# Fitting a minibinder to a greasy patch with an acidic rim

How can a small protein cover exposed leucines and methionines while also satisfying the carboxylates beside them? Nonpolar side chains favor burial, whereas charges need water or a partner. That was the problem posed by this largely helical site on a MafI family immunity protein from Aeromonas.

The target sequence, possibly one domain of that protein: MTENARERLKMLITLSGMSREECEHDGVLEELIEDSTLFGSDHNEVLCVLEAWSGSPRRKLLLEFLFDE

The starting minibinder, 76 residues long: SPEDNIPVTVIAAELRVDANGRLLAAQTLRDSEGNTLTIQVAVASEEAGRRIIAEYREPAIAFFRKVMRIRRRLRQ

Predicted structure:
């Protein structure tokens, strides 16, 4: 996942007002970015990466980044 | 989804300046159940902000519905 894609996902989470606990649930991040044309056309790239990382240590590290931990 | 039948309206739309001086296009959405969400997007100019407010109403409503759908599912 590119740095730009991570920052865009962080923006979506901020706009949603969701907590880290909410975002840890299976499928939440994927659903949040799915078809999100409001924030640009690269959401499919982010979705593919999130699905590939499902259940992996990389996803946990991503959550720490998204919530400044 | 049955939740997509709940009416959603934009109850406020305005340009804001954040603490860092950044210009934001802000839209506040509300459904008939009283749930609200304010979506703020950074914009390069007042003209761009007004264009976002005028043209991106439906994407903002769709995002609001998505967030409420997710939260309803998690409430179990």
């Amino acid at each position: 996942m590119t740095e730009n894609a991570r920052e865009r996902l962080k923006m979506l989470i901020t706009l949603s007002g969701m907590s880290r606990e909410e975002c840890e649930h299976d499928g939440v991040l994927e659903e949040l970015i799915e078809d999100s044309t409001l924030f640009g056309s690269d959401h499919n790239e982010v979705l593919c990466v999130l699905e590939a990382w499902s259940g992996s240590p990389r996803r946990k590290l991503l959550l720490e980044f998204l919530f400044d931990e | 989804s049955p939740e997509d039948n709940i009416p959603v309206t934009v109850i406020a739309a305005e340009l804001r300046v954040d603490a860092n001086g950044r210009l934001l296009a802000a839209q506040t959405l509300r459904d008939s159940e009283g749930n609200t969400l304010t979506i703020q997007v950074a914009v390069a100019s007042e003209e761009a902000g007004r264009r976002i407010i005028a043209e991106y109403r439906e994407p903002a409503i769709a995002f609001f519905r998505k967030v409420m759908r997710i939260r309803r599912r998690l409430r179990q």

Every structure and outcome here was predicted by computer, and none was confirmed by experiment. The starting design, our first lead, met the target with its helix 1 and strand 3.

## 1. I39S/R73Y/L74M

We began on both elements. On strand 3, binder Ile39 lay against target Leu15. On the helix, Arg73 formed a salt bridge with target Glu31, and Leu74 rested on target Glu22, His25 and Val28.

The mutant came out behind in the prediction, so the starting design stayed. It had no reliable placement on the target, though losing both a nonpolar contact and a charge pair was a plausible cause.

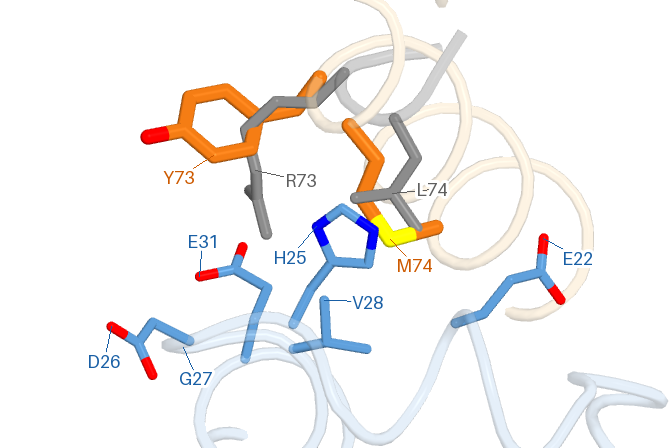
Binder mutations L74M/R73Y near target Glu22, His25, Val28 and Glu31, with old side chains gray, new ones orange and target residues blue. These views use one predicted model apiece and draw its polar contacts as dashes; only those that persist from model to model count as bonds in the text.

## 2. Q40R/V41L/R71N

Binder Gln40 and Val41, on strand 3, only grazed target Leu15 and Phe39, respectively. Helix residue Arg71 paired with target Glu22 and hydrogen-bonded to the backbone of target Gly17.

Predicted affinity fell sharply, and no convincing complex emerged. Asparagine, short and neutral, could not replace the salt bridge, but the strand mutations may also have hurt.

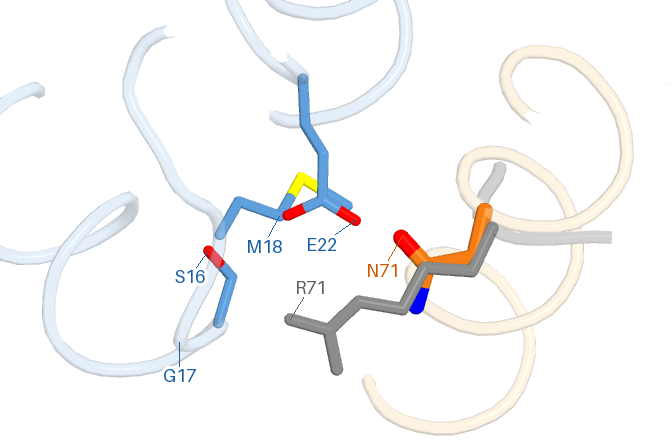
R71N laid onto the lead's pose, beside target Gly17, Met18 and Glu22.

## 3. A26E/Q40P/A42S/V67I

Binder Ala26, on strand 2, and Ala42, on strand 3, had no lasting target contact. Gln40 brushed target Leu15, while Val67 on the helix sat against target Ser16 and Met18.

This mutant came out ahead in the prediction and became the current lead. Pro40 now packed against target Leu15, Ile67 kept Ser16 but not Met18, and binder Glu26 and Ser42 found no steady partner. Proline's nonpolar ring may have suited the leucine better than glutamine's amide, although no mutation was tested alone.

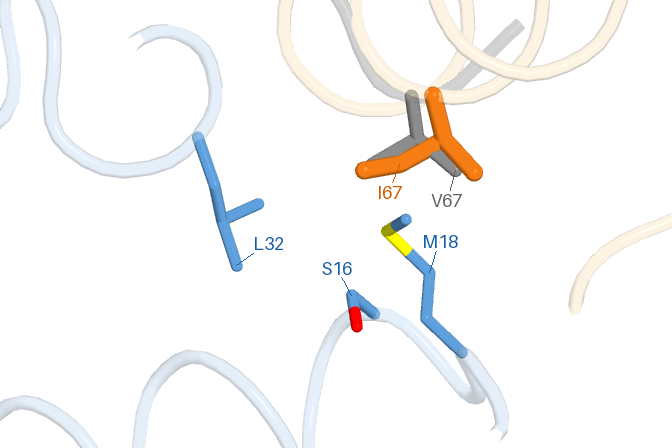
V67I with target Ser16, Met18 and Leu32.

## 4. Q27R/F63W/I67V

On the binder helix, Phe63 nestled among target Leu12, Leu15, Ser16 and Leu32, and Ile67 touched Ser16. Gln27, on strand 2, made no regular contact.

The result was a poorer predicted binder. Trp63 kept the same neighbors and added a hydrogen bond to the backbone of target Leu15, Val67 still met Ser16, and Arg27 remained unengaged. These contacts did not explain the decline, and an extra hydrogen bond was evidently no guarantee of progress.

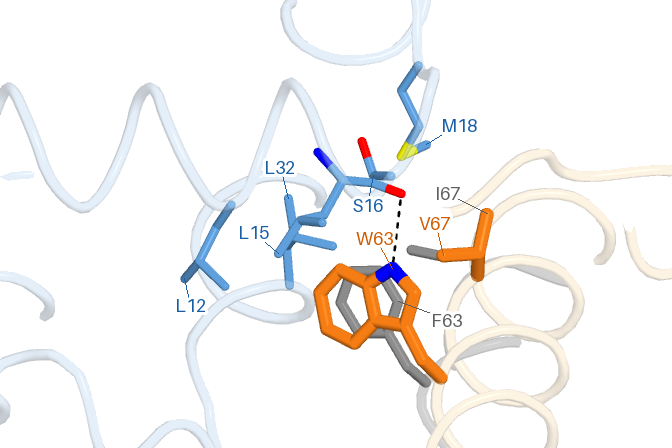
F63W/I67V among target Leu12, Leu15, Ser16 and Leu32.

## 5. K66F/R73W/L74R

All three mutations lay on the binder helix. Lys66 leaned on target Leu32 and hydrogen-bonded to its backbone, Arg73 paired with target Glu31, and Leu74 covered target Glu22, His25 and Val28.

By the model, this mutant was far less likely to bind, and its position was uncertain. Replacing two cations with bulky aromatics near the acidic rim, while charging a packing residue, probably mismatched the surface.

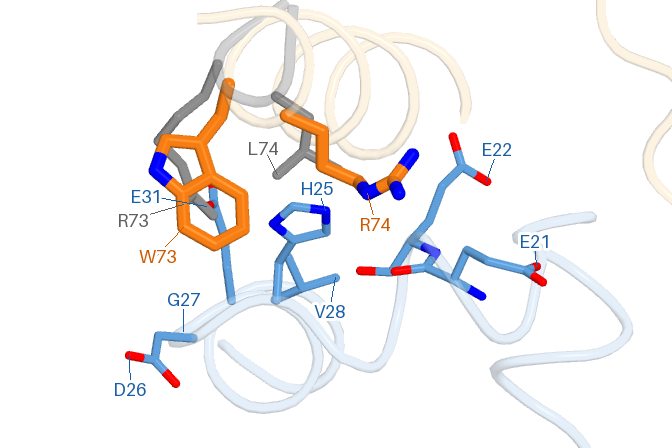
L74R/R73W overlaid on the lead's pose, near target Glu22, His25, Val28 and Glu31.

## 6. L37V/I39V/I70K/R71K

On binder strand 3, Leu37 skimmed target Leu15 and Ser16, and Ile39 met Leu15. On the helix, Ile70 fitted against target Val28, Glu31 and Leu32, while Arg71 held target Gly17 and Glu22.

The prediction put this mutant far behind, without a dependable pose. I70K was a natural suspect because it brought a charge to a largely nonpolar spot, but the milder substitutions could not be cleared.

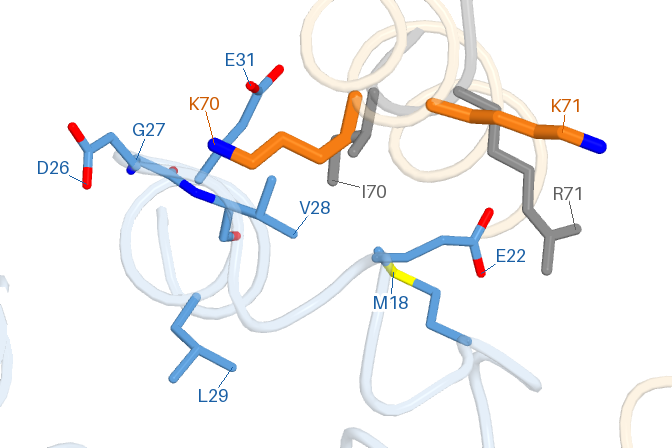
I70K/R71K superimposed on the lead's pose, with target Met18, Glu22, Val28 and Glu31.

## 7. L37K/K66R/I67Y

Here binder Leu37 lightly touched target Leu15 and Ser16, Lys66 bonded to the backbone of target Leu32, and Ile67 rested on target Ser16.

Predicted affinity dropped steeply, leaving no trustworthy contacts to inspect. Tyrosine may have been too large for a position that had accommodated valine and isoleucine.

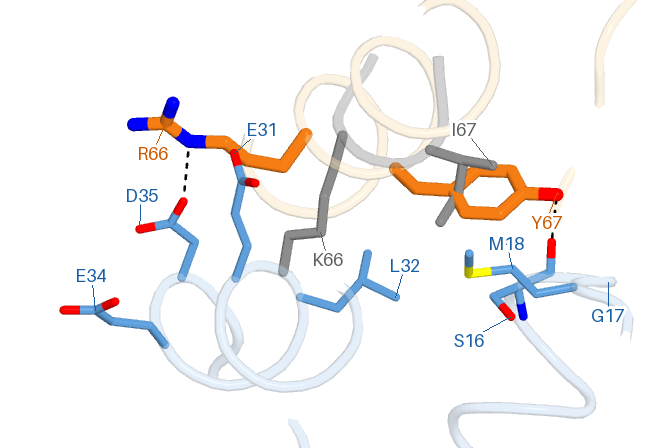
K66R/I67Y near target Ser16, Met18, Glu31 and Leu32.

## 8. L37A/K66R/R69K/I70R

Binder Leu37, at the fringe of target Leu15 and Ser16, changed along with three helix residues. Lys66 engaged target Leu32, Arg69 bridged to Glu31, and Ile70 covered Val28, Glu31 and Leu32.

This was a much poorer predicted binder, with no settled placement. Position 70 had again received a cation, suggesting that nearby acids did not compensate for lost nonpolar packing.

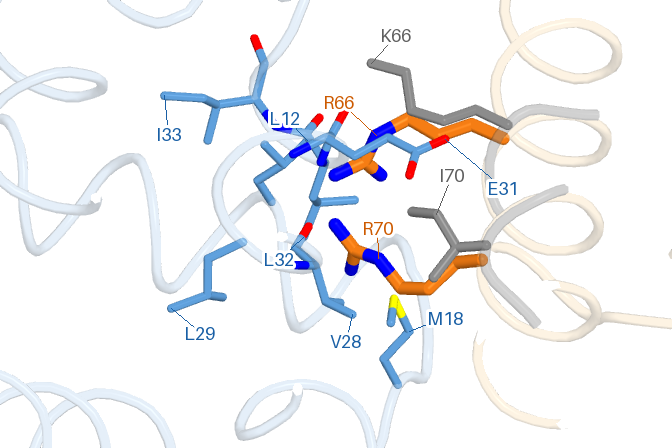
I70R/K66R laid onto the lead's pose, beside target Val28, Glu31 and Leu32.

## 9. D4E/L37A/P40R/R57A

Neither Asp4, in a binder loop, nor Arg57, on the helix, had a steady target partner. Leu37 grazed target Leu15 and Ser16, and Pro40 pressed on Leu15.

The model made binding far less likely and left the arrangement unresolved. Exchanging the compact proline for a long, charged arginine may have spoiled the contact with Leu15.

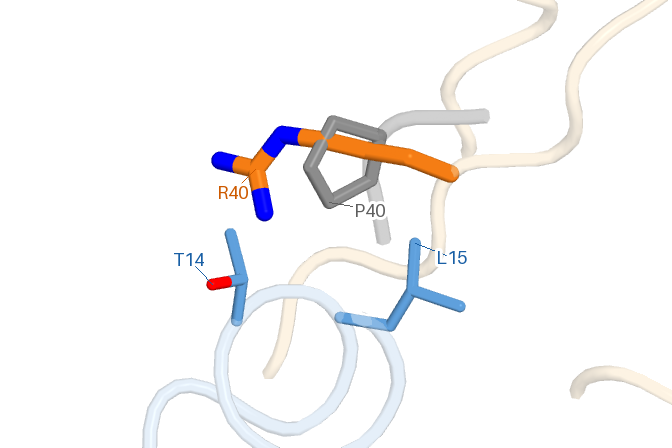
P40R beside target Thr14 and Leu15.

## 10. I39W/I70Y/R71Y/R73N

Binder Ile39 contacted target Leu15, and Ile70 contacted target Val28, Glu31 and Leu32. Arg71 and Arg73 supplied salt bridges to target Glu22 and Glu31, respectively.

The mutant finished far behind in the prediction and could not be placed with confidence. It lacked both bridging charges, and its three new aromatic side chains may have crowded the interface.

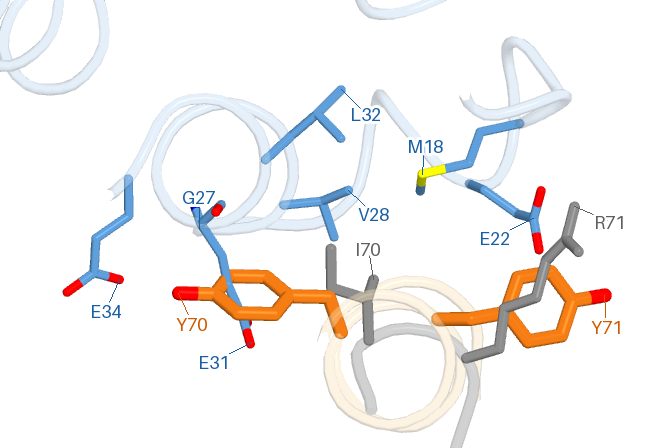
I70Y/R71Y overlaid on the lead's pose, with target Met18, Glu22, Val28 and Glu31.

## 11. I6E/T36E/I39V/I70L

Binder Ile6, in a loop, and Thr36, on strand 3, lacked stable target contacts. Ile39 lay on target Leu15, and Ile70 on target Val28, Glu31 and Leu32.

A large fall in predicted affinity followed, with no clear binding geometry. The acidic target may have repelled the added glutamates, or the exact shape of either isoleucine may have mattered.

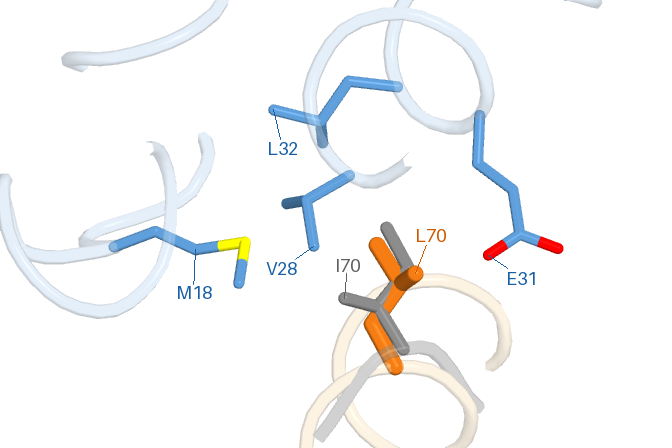
I70L among target Met18, Val28, Glu31 and Leu32.

## 12. P40V/F63M/I70Y/R71Y

Binder Pro40 touched target Leu15, and Phe63 occupied the target's leucine cluster. Farther along the helix, Ile70 met target Val28, Glu31 and Leu32, and Arg71 held Gly17 and Glu22.

This mutant was far less likely to bind, by the model, so mutant 3 remained the current lead. No credible pose was available, but sharing I70Y/R71Y with mutant 10 cast suspicion on that pair.

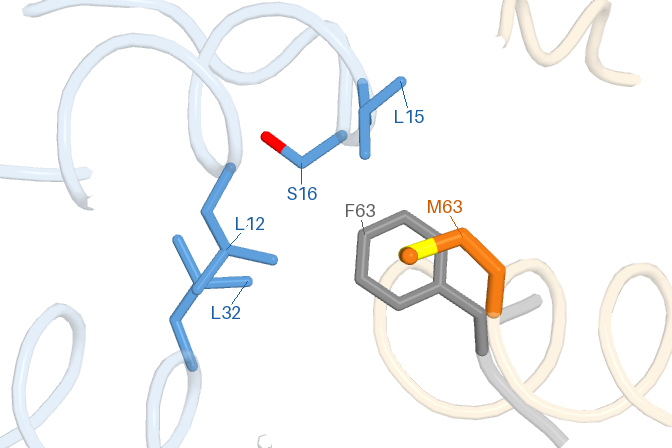
F63M superimposed on the lead's pose, among target Leu12, Leu15, Ser16 and Leu32.

## 13. L37A/P59D/F63Y

Binder Leu37 only skimmed target Leu15 and Ser16, and Pro59, on the helix, had no consistent contact. Phe63 lay against target Leu12, Leu15, Ser16 and Leu32.

Predicted affinity rose, and this mutant became the current lead. The binder shifted on the target. Tyr63 packed against target Leu12, Leu32, Asp35 and Ser36 and hydrogen-bonded to the Leu32 backbone, while binder Lys66 let go of Leu32. Ala37 settled on target Ser16, and Asp59 had no steady partner. On strand 2, Leu24 reached target Met11, and Arg22 met target Arg8 despite their like charges.

Tyrosine plausibly suited this boundary by offering a ring to the leucines and a hydroxyl to the backbone. L37A had also appeared in mutants 8 and 9, so any benefit from it was either outweighed there or depended on context.

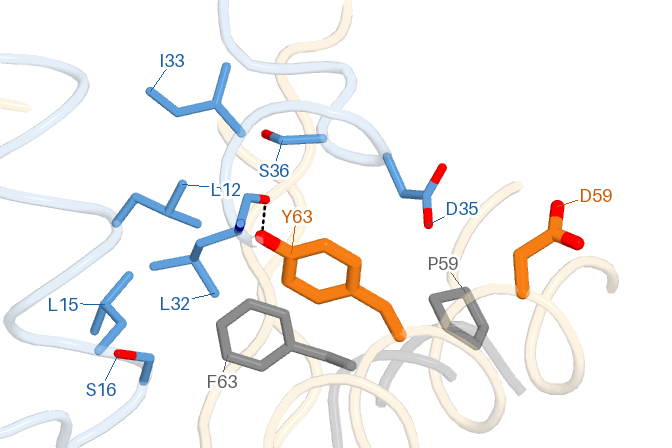
F63Y/P59D with target Leu12, Leu32, Asp35 and Ser36.

## 14. A37L/P40R/S42A/Y63L

In the new lead, binder Ala37 sat on target Ser16, Pro40 contacted target Leu12, Leu15 and Leu38, and Ser42 brushed Leu38. Tyr63 provided its packing and its bond to target Leu32.

The mutant came out far behind in the prediction, and the pose moved again. Leu63 packed only against target Leu15, while Leu37 and Arg40 made glancing contacts. Binder Lys66 regained target Leu32 and Arg69 paired with Glu31, but strand 2 lost target Arg8 and Met11. Together, the mutations seemed to undo the new seating.

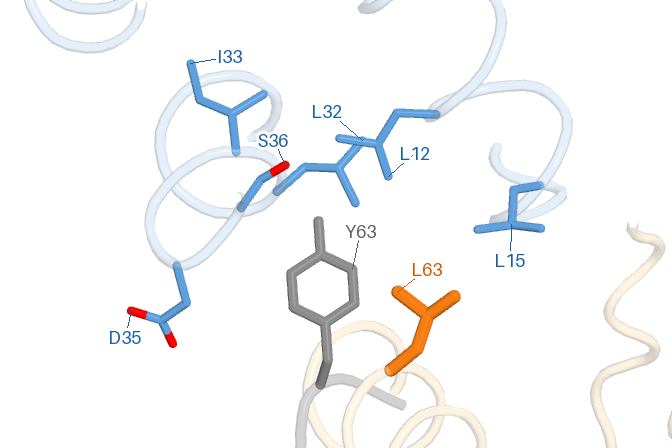
Y63L near target Leu12, Leu15, Leu32 and Asp35.

## 15. A37L/D59S/I67V

Binder Ala37 touched target Ser16, Ile67 touched target Ser16 and Leu32, and Asp59 had no regular partner.

Although it retained Tyr63, this was a much poorer predicted binder, with no reliable pose. The tyrosine alone was therefore not enough. The shifted arrangement may have needed a small residue at 37, the fuller isoleucine at 67, or some indirect effect of Asp59.

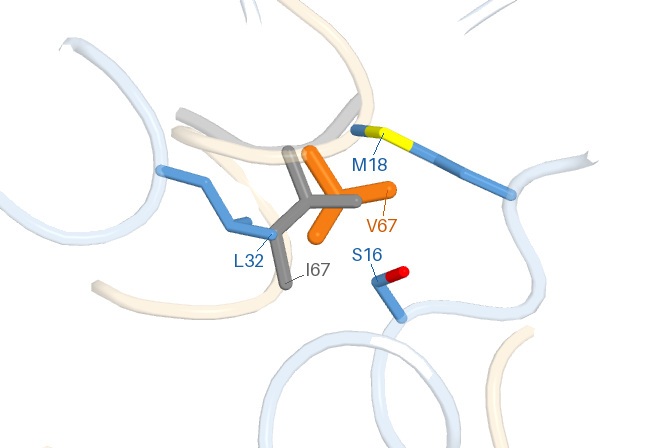
I67V beside target Ser16, Met18 and Leu32.

## 16. E26Q/A48E/Y63F

Binder Glu26 grazed target Leu15, and Ala48, on the helix, had no lasting contact. Tyr63 lay among target Leu12, Leu32, Asp35 and Ser36, bonded to the Leu32 backbone.

Predicted affinity fell a long way. Phe63 packed against target Leu12, Leu32 and Leu38 without that hydrogen bond, while Gln26 and Glu48 gained nothing. Binder Asp59 bonded to target Thr37 and Lys66 touched Leu32, but Lys66 lost its salt bridge to target Glu34, and Pro40 lost Leu38. The missing hydroxyl was the likeliest cause, though it was not isolated.

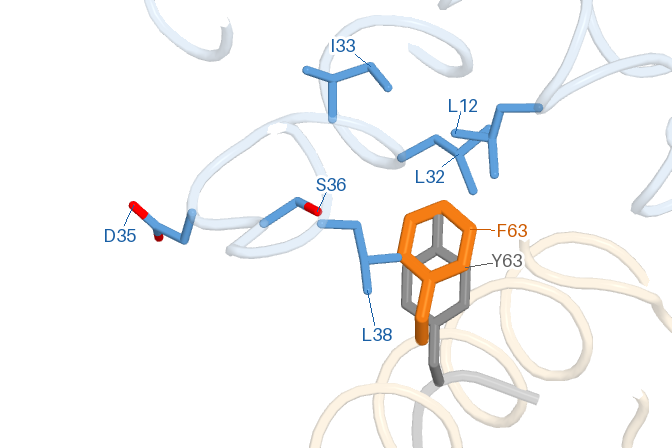
Y63F among target Leu12, Leu32, Asp35, Ser36 and Leu38.

## What the target wanted from a binder

Mutant 13 was the best overall and a far better predicted binder than the start. Building on mutant 3, it carried A26E/L37A/Q40P/A42S/P59D/F63Y/V67I.

Its sequence: SPEDNIPVTVIAAELRVDANGRLLAEQTLRDSEGNTATIPVSVASEEAGRRIIAEYREDAIAYFRKIMRIRRRLRQ

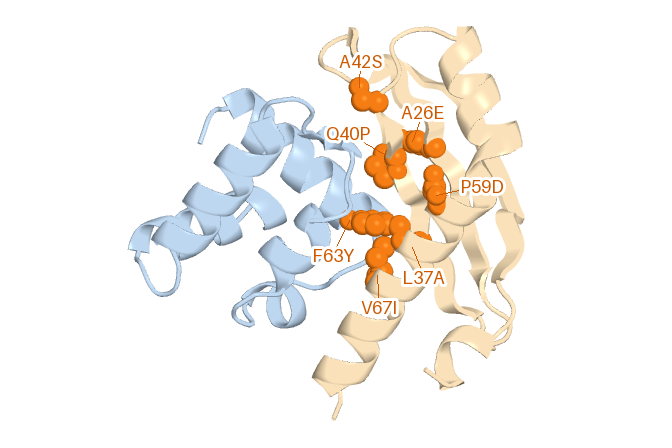
The whole final complex, with the target pale blue, the binder pale orange and side chains that differ from the start as orange spheres.

Because mutations always came in groups, each preference remained an inference. On the binder's strands, the predictions favored compact side chains at 37 and 40: alanine against target Ser16, and proline against target Leu12, Leu15 and Leu38. Binder Thr38 added a backbone-to-backbone hydrogen bond with target Leu15, and Leu24 covered target Met11.

On the helix, they favored tyrosine at 63, combining aromatic packing with a bond to the backbone of target Leu32. Aliphatic residues followed: Ile67 on target Ser16 and Leu32, then Ile70 and Leu74 around target Val28. Cations served the acidic rim, with Lys66 facing target Glu34 and Asp35, Arg71 facing Glu22, and Arg73 facing Glu31.

The predictions went against mutants that put a charge at 40 or 70, placed aromatics at 67 or 70, or restored Leu37 or Phe63 after the pose had shifted. They likewise disfavored giving up the positive charges at 66, 71 and 73 that flanked the nonpolar center.